# Mutations in a nanobody designed against a HicA family toxin

The target is a HicA family toxin of a type II toxin-antitoxin system from Mucilaginibacter.

Target sequence: MLTLTTHTLEKLEMLLKTSGYRVRYEKGNFKTGACLLQSSKMIVVNKFSNLESRIQSLVELLRELEIDHKQLDEKQIAFLHQLKQTNLQL

Starting nanobody (VHH), numbered sequentially along the chain: QVQLVEYGGGSVQAGGYLRLSCVASGSVSGILLTGWYRQAPGKERELVASIFSDGEIIYADSVKGRFTISRDNAKNTVYLQMNSLKPEDTAVYYCAAVHLDGYVTEYWGQGTQVTVSS

Predicted complex (target, then binder):
Amino acid sequence: MLTLTTHTLEKLEMLLKTSGYRVRYEKGNFKTGACLLQSSKMIVVNKFSNLESRIQSLVELLRELEIDHKQLDEKQIAFLHQLKQTNLQL
Amino acid sequence: QVQLVEYGGGSVQAGGYLRLSCVASGSVSGILLTGWYRQAPGKERELVASIFSDGEIIYADSVKGRFTISRDNAKNTVYLQMNSLKPEDTAVYYCAAVHLDGYVTEYWGQGTQVTVSS
Repeated sequence: MLTLTTHTLEKLEMLLKTSGYRVRYEKGNFKTGACLLQSSKMIVVNKFSNLESRIQSLVELLRELEIDHKQLDEKQIAFLHQLKQTNLQL
Repeated sequence: QVQLVEYGGGSVQAGGYLRLSCVASGSVSGILLTGWYRQAPGKERELVASIFSDGEIIYADSVKGRFTISRDNAKNTVYLQMNSLKPEDTAVYYCAAVHLDGYVTEYWGQGTQVTVSS
């Protein structure tokens, strides 16, 4: 099970960044999501969301997106594997 | 919904200049960024320049120093000033926007042709 902490959020963000995504926090009325704009991969996180919602959203995105493993180290690959197996109860 | 329309494409000699306009209409509040992309025949669409609502600007390396992106919020228009044009800049230029209203959504214009001859 994932621990819902700022350290977990930082690990999720780093996994996305290492995979080639820009992560931006933005204010607004929207669900955290991704856009590709061809080669301009970006995750837009709702700045008003709480820690638990941010973690859940990034986990869901990581399960949906094609994640390039070539730049990931062994810990990050294991973490991604864990995310694909985890039943998040939020 | 957001609609994007490009203007200003055309044919020009190498070394010349063009200015493209992208006019946004519809639900224009919530646009996070507007950008210019281009696609030459047989190639993938690539970023040229983008401007974020907070004023951050990104350029592709191939156009730095030659192209300038700017915005007029009163007209909901984003411009691309293209100077020192090269034949390699020949492509269909597309305006695109990322919109934040309920979801993160991409909108694209229909494109405008830019042709740079030697």

All structures and outcomes here are computed rather than measured, with each effect judged by how a predicted interface scores.

1. The first mutant changes the nanobody's Leu32 to Phe and Tyr103 to Phe. Leu32, in CDR1, rests against the target's Glu26 and Val44, while Tyr103, in CDR3, only grazes the target's Phe30 and Lys31. The mutant scores about level with the starting design, which remains the parent sequence. Phe32 keeps the leucine's contacts and also reaches the target's Arg24 and Met42, and Phe103 stays at the margin. Touching more of the target does not in itself make a better design.

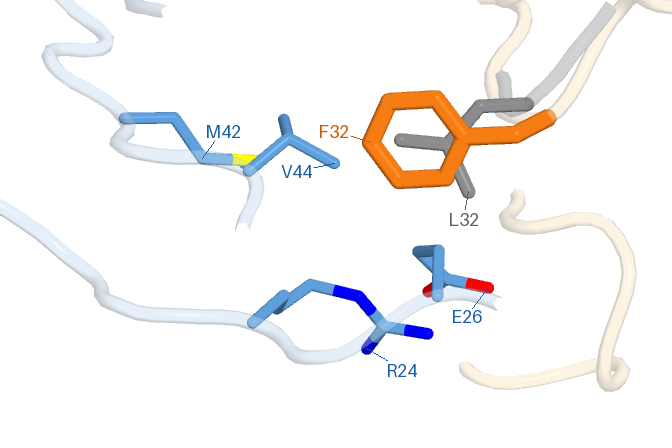
Leu32 to Phe, with the old side chain in gray, the new one in orange, and target residues Arg24, Glu26, Met42 and Val44 in blue. Dashes in these pictures mark polar contacts in a single prediction; only those that persist from model to model count as bonds in the text.

2. Leu33 to Phe in CDR1 is paired with Asp101 to Asn in CDR3. Leu33 lies on the target's hydrophobic Leu37 and Met42, and Asp101 makes only glancing contact with its Asn29 and Phe30. The pair scores below the parent sequence and is dropped. Both new residues have the same neighbors as the old ones, so the contacts do not explain the loss, and neither mutation can be singled out.

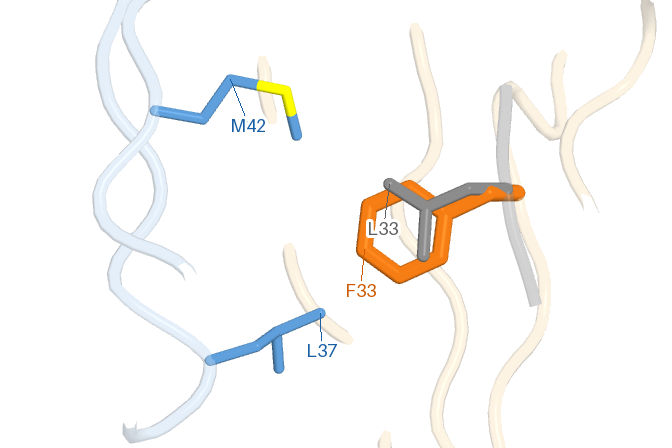
Leu33 to Phe, beside target residues Leu37 and Met42.

3. Gly30 to Asn alters a CDR1 position that has no lasting contact with the target. This mutant scores above the parent sequence and takes its place. Asn30 makes no lasting contact either, so the gain has no direct explanation at the interface. Glycine allows unusual backbone freedom, and one possibility is that replacing it steadies the loop that carries the binder's residues 32 and 33.

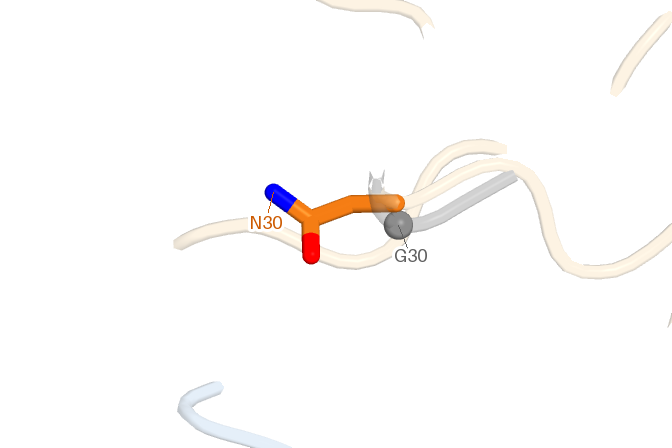
Gly30 to Asn, with no target residue near enough to be drawn.

4. Asp101 to Tyr places an aromatic ring where the binder's aspartate brushes the target's Asn29 and Phe30. The score is essentially unchanged, and the parent sequence keeps Asp101. Tyr101 settles against Asn29, while elsewhere the framework residue Tyr37 loses its hydrogen bond to the target's Ser40. The two changes may offset each other, or both may matter little.

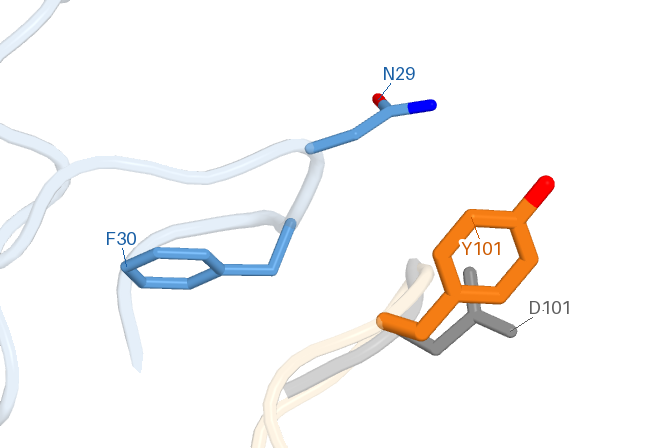
Asp101 to Tyr, near target residues Asn29 and Phe30.

5. In CDR2, Ile58 to Leu exchanges one isomer for another at a position that leans on the target's Arg22. The result is on a par with the parent sequence, and the mutation is not kept. Leu58 leans on the same arginine, which suggests that this contact is indifferent to where the hydrocarbon side chain branches.

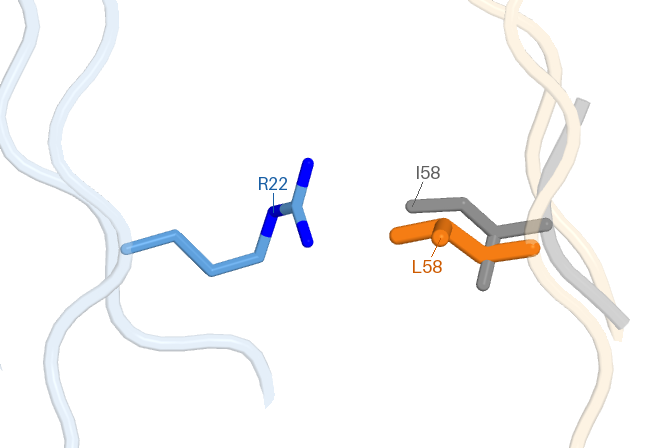
Ile58 to Leu, next to the target's Arg22.

6. Leu32 to Tyr comes together with Glu56 to His. Leu32 contacts the target's Glu26 and Val44, and Glu56, in CDR2, forms salt bridges with the target's Arg22 and Arg24. The mutant scores far below the parent sequence and is discarded. The prediction cannot place it reliably on the target, so its new contacts are unknown. Histidine is mostly neutral and would be a poor substitute for a carboxylate between two arginines. That is a plausible cause, but the tyrosine, with a hydroxyl that the earlier Phe32 lacks, may also contribute.

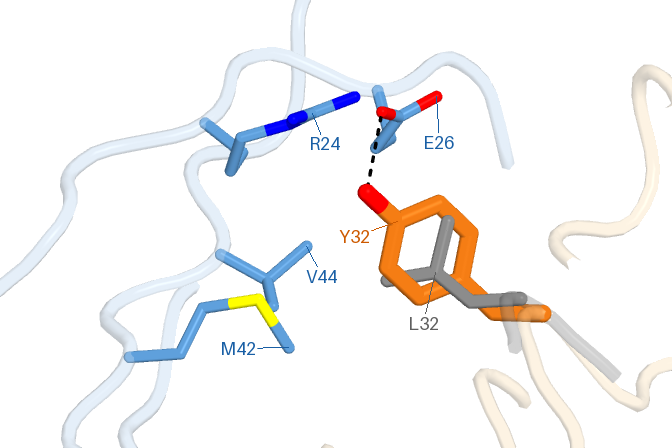
Leu32 to Tyr, shown with target residues Arg24, Glu26, Met42 and Val44.

7. Leu32 to Ile and Leu100 to Tyr change two binder residues that share a patch of the target. Both touch its Glu26 and Val44, and Leu100, in CDR3, also meets its Phe30. Here the score falls far below that of the parent sequence, which retains both leucines. No dependable binding arrangement emerges from the prediction. Tyrosine may be too large for the space at position 100, or the β-branched isoleucine may fit poorly at 32, and this mutant cannot distinguish the two.

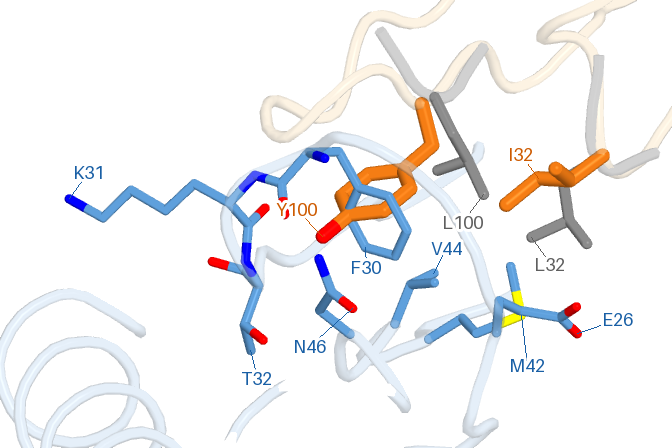
Leu100 to Tyr and Leu32 to Ile, overlaid on the parent's pose among target residues including Glu26, Phe30, Met42 and Val44.

8. Phe52 to Arg replaces a CDR2 ring that lies against the target's Arg24 and Met42. On its own, this mutation scores far below the parent sequence, and it is rejected. Arg52 still touches Arg24 but brings a second positive charge close to it. The binder's Asp54 loses its salt bridge to Arg24, and its Leu33 comes away from the target's Leu37 and Met42. Charge repulsion is the likely cause, with effects that seem to spread from CDR2 to the packing of CDR1.

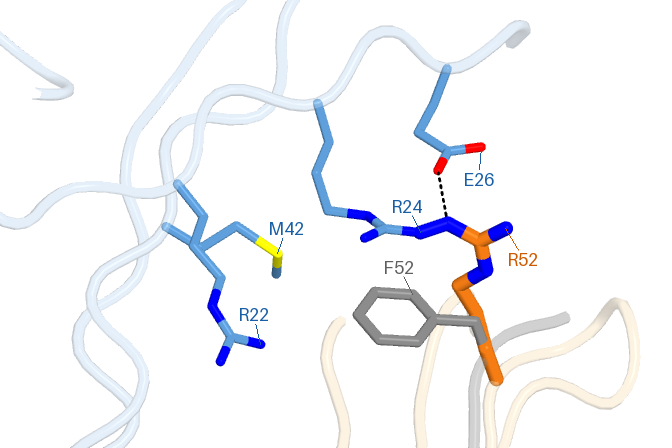
Phe52 to Arg, with the target's Arg22, Arg24, Glu26 and Met42.

9. Ile58 to Glu adds an acid to CDR2, and Glu106 to Val removes one from CDR3. Ile58 rests on the target's Arg22. Glu106 lies over the target's Cys35 and Leu37 and hydrogen-bonds to the backbone of Leu36 and Leu37. Together the mutations score above the parent sequence, and both are carried forward. Glu58 forms a salt bridge with Arg22, while Val106 keeps the contacts with Cys35 and Leu37 without the hydrogen bonds. The binder's Leu33 also loses touch with Leu37. Each new residue appears to suit its surroundings, an acid beside an arginine and a nonpolar group on a nonpolar patch, but the credit cannot be divided between them.

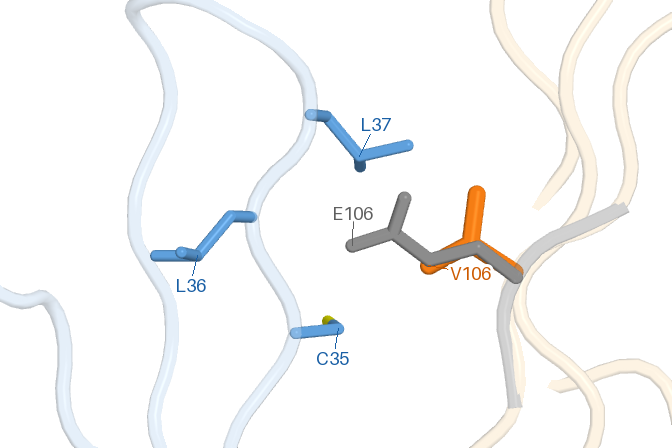
Glu106 to Val, alongside target residues Cys35, Leu36 and Leu37.

10. Leu33 to Tyr is combined with Asp101 to Tyr. At this stage Leu33 touches only the target's Met42, and Asp101 skims its Asn29 and Phe30. Scoring above the parent sequence, the double mutant becomes the new parent. Tyr33 stays on Met42, and Tyr101 makes fuller contact with Asn29. Since Tyr101 alone makes no clear difference in mutant 4, the gain may come from Tyr33 or from the combination, although the parent has changed in the meantime. The contacts do not show why this pair succeeds where Phe33 with Asn101 does not.

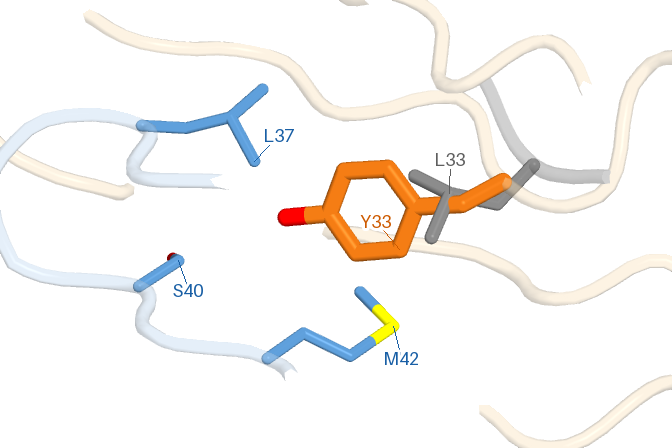
Leu33 to Tyr, shown with the target's Leu37, Ser40 and Met42.

11. Val106 to Asn puts a polar amide where the binder's valine covers the target's Cys35 and Leu37. The mutant comes in below the parent sequence, so valine stays. Asn106 keeps both contacts and adds a hydrogen bond to the backbone of the target's Leu36. Packing around Leu37 shifts, with the binder's Tyr33 and Ala96 gaining contact and its Val98 losing it. The new hydrogen bond probably does not repay the cost of taking an amide out of water and setting it on a hydrophobic surface.

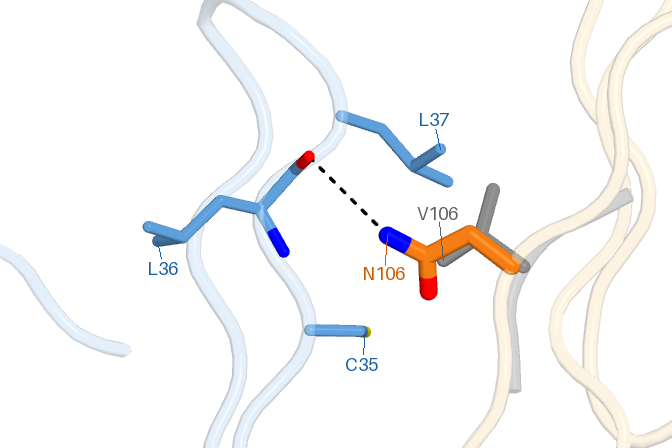
Val106 to Asn, beside target residues Cys35, Leu36 and Leu37.

12. Tyr101 to Arg trades the ring resting on the target's Asn29 for a long, positively charged side chain. The score holds about steady, and the parent sequence stands. Arg101 only brushes Asn29 and Phe30, much as aspartate does. A positive charge is thus tolerated here, unlike at position 52, presumably because this side chain sits at the rim and can remain in solvent.

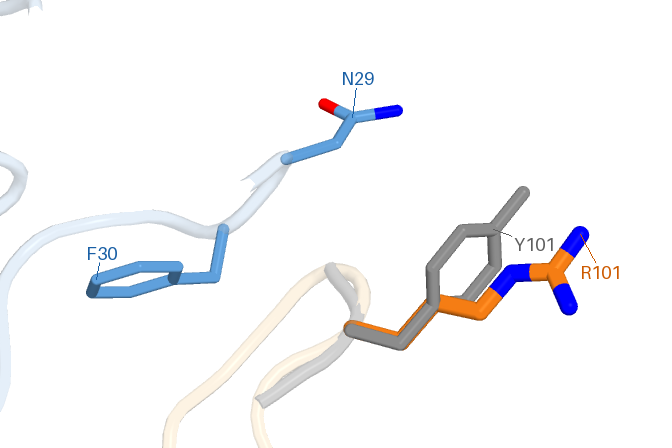
Tyr101 to Arg, near the target's Asn29 and Phe30.

13. Tyr101 to Asp restores the starting residue, and Val106 to Leu lengthens a nonpolar side chain. In the parent sequence, Tyr101 contacts the target's Asn29, and Val106 its Cys35 and Leu37. This combination scores below the parent and is set aside. Asp101 returns to slight contact with Asn29 and Phe30. Leu106 touches Leu37 but no longer Cys35, and Leu37 again gains the binder's Tyr33 as a neighbor while losing Val98. The same shift occurs with Asn106, which hints that valine fits better beside Val98, though the loss of Tyr101 may share the blame.

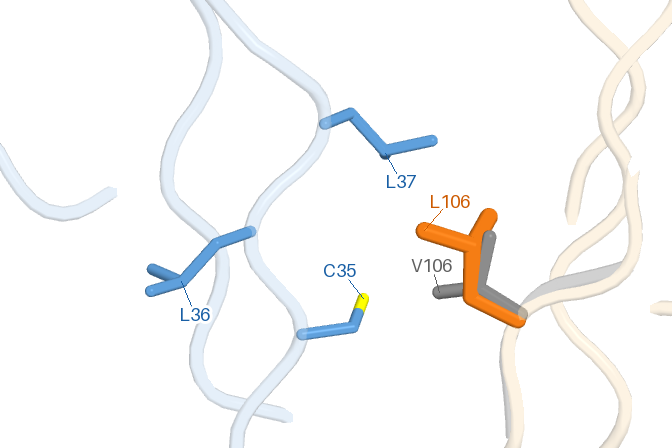
Val106 to Leu, with target residues Cys35, Leu36 and Leu37.

14. Tyr103 to Arg changes a CDR3 residue in light contact with the target's Phe30 and Lys31. It scores neither clearly above nor clearly below the parent sequence and is not adopted. Arg103 is just as loosely engaged. The side chain at this position seems to contribute little, even though the binder's Gly102 and Val104 on either side both engage the target directly.

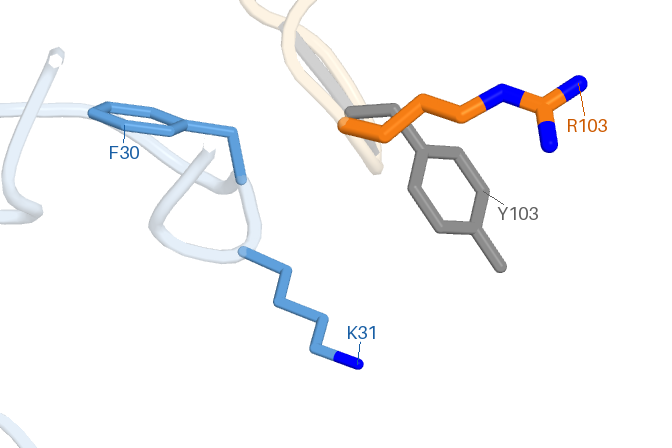
Tyr103 to Arg, next to the target's Phe30 and Lys31.

15. Phe52 to Trp and Tyr103 to Phe each exchange one aromatic residue for another. Phe52 by now lies against the target's Arg22 as well as Arg24 and Met42, and Tyr103 still grazes its Phe30 and Lys31. The mutant roughly ties with the parent sequence, which is retained. Both new rings keep the old contacts, and the binder's Val98 gains one with Met42. Position 52 appears to have room for a larger ring, whose face, like that of phenylalanine, is a suitable partner for arginine and methionine.

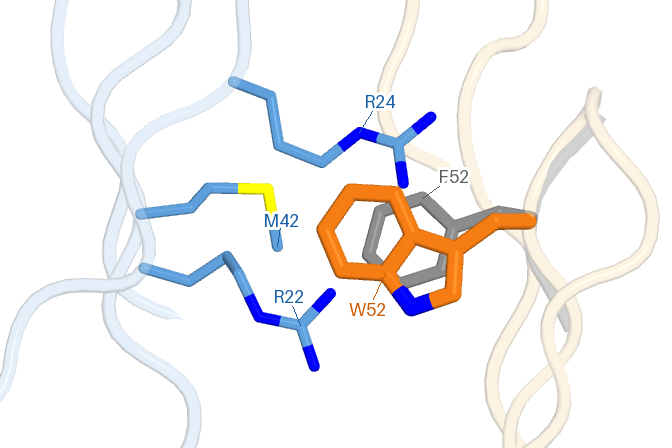
Phe52 to Trp, among target residues Arg22, Arg24 and Met42.

16. Val98 to Glu and Leu100 to Pro both fall in CDR3. Val98 sits on the target's Cys35 and Leu37, and Leu100 on its Glu26, Phe30 and Val44. The pair scores far below the parent sequence and is not kept. Its modelled placement is too uncertain for contacts to be read. Glutamate would bring a charge onto a hydrophobic patch, while proline would shorten the reach of residue 100 and constrain the loop's backbone. Either could account for the loss.

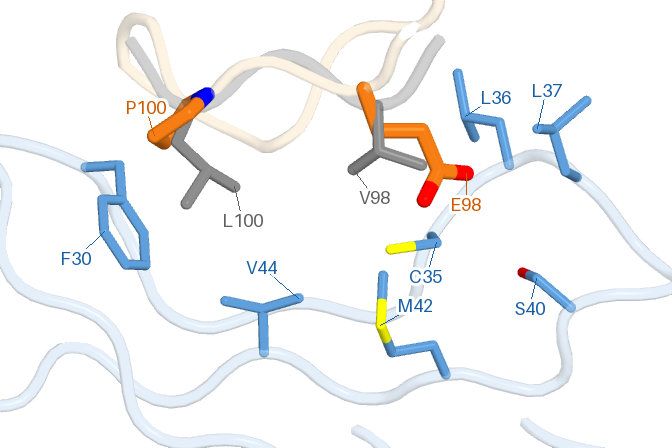
Val98 to Glu and Leu100 to Pro, with target residues including Phe30, Cys35, Leu37, Met42 and Val44.

The best design is mutant 10, which carries Gly30 to Asn, Leu33 to Tyr, Ile58 to Glu, Asp101 to Tyr and Glu106 to Val. It scores far above the starting design, and its interface is predicted with confidence.

Final sequence: QVQLVEYGGGSVQAGGYLRLSCVASGSVSNILYTGWYRQAPGKERELVASIFSDGEIEYADSVKGRFTISRDNAKNTVYLQMNSLKPEDTAVYYCAAVHLYGYVTVYWGQGTQVTVSS

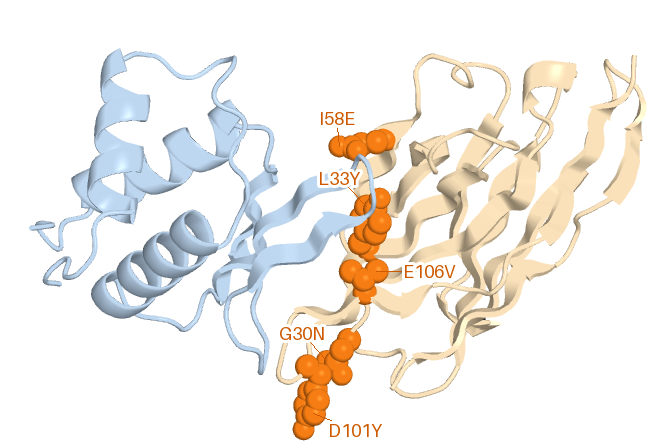
The final complex, with the target in pale blue, the nanobody in pale orange and the side chains that differ from the start as orange spheres.

The predictions favor a binder that matches two kinds of surface on this target. Opposite the target's basic Arg22 and Arg24, they favor an acidic CDR2, with Asp54, Glu56 and Glu58 forming salt bridges around an aromatic residue at 52, either Phe or Trp. Opposite the target's nonpolar Phe30, Cys35, Leu37, Met42 and Val44, the best design presents the aliphatic Leu32, Val98, Leu100, Val104 and Val106, together with Tyr33 and the framework's Tyr37 and Trp108. Its Gly102 adds backbone hydrogen bonds to the target's Asn29 and Lys31. Binder positions 37, 54, 102, 104 and 108 are never varied, so their roles rest on modelled contacts alone. Outside the core, asparagine is favored over glycine at 30, and positions 101 and 103 accept both aromatic and charged side chains.

The clearest things to avoid, according to the predictions, are arginine at binder position 52, beside the target's Arg24, and asparagine in place of the compact, nonpolar Val106. Paired mutations also counsel caution about removing the acid at 56, putting a charge at 98, or replacing Leu100 with tyrosine or proline, as well as about Tyr or Ile at 32, Phe at 33 and Leu at 106. Across these mutants, matching charge and shape appears to count for more than adding a contact or a hydrogen bond.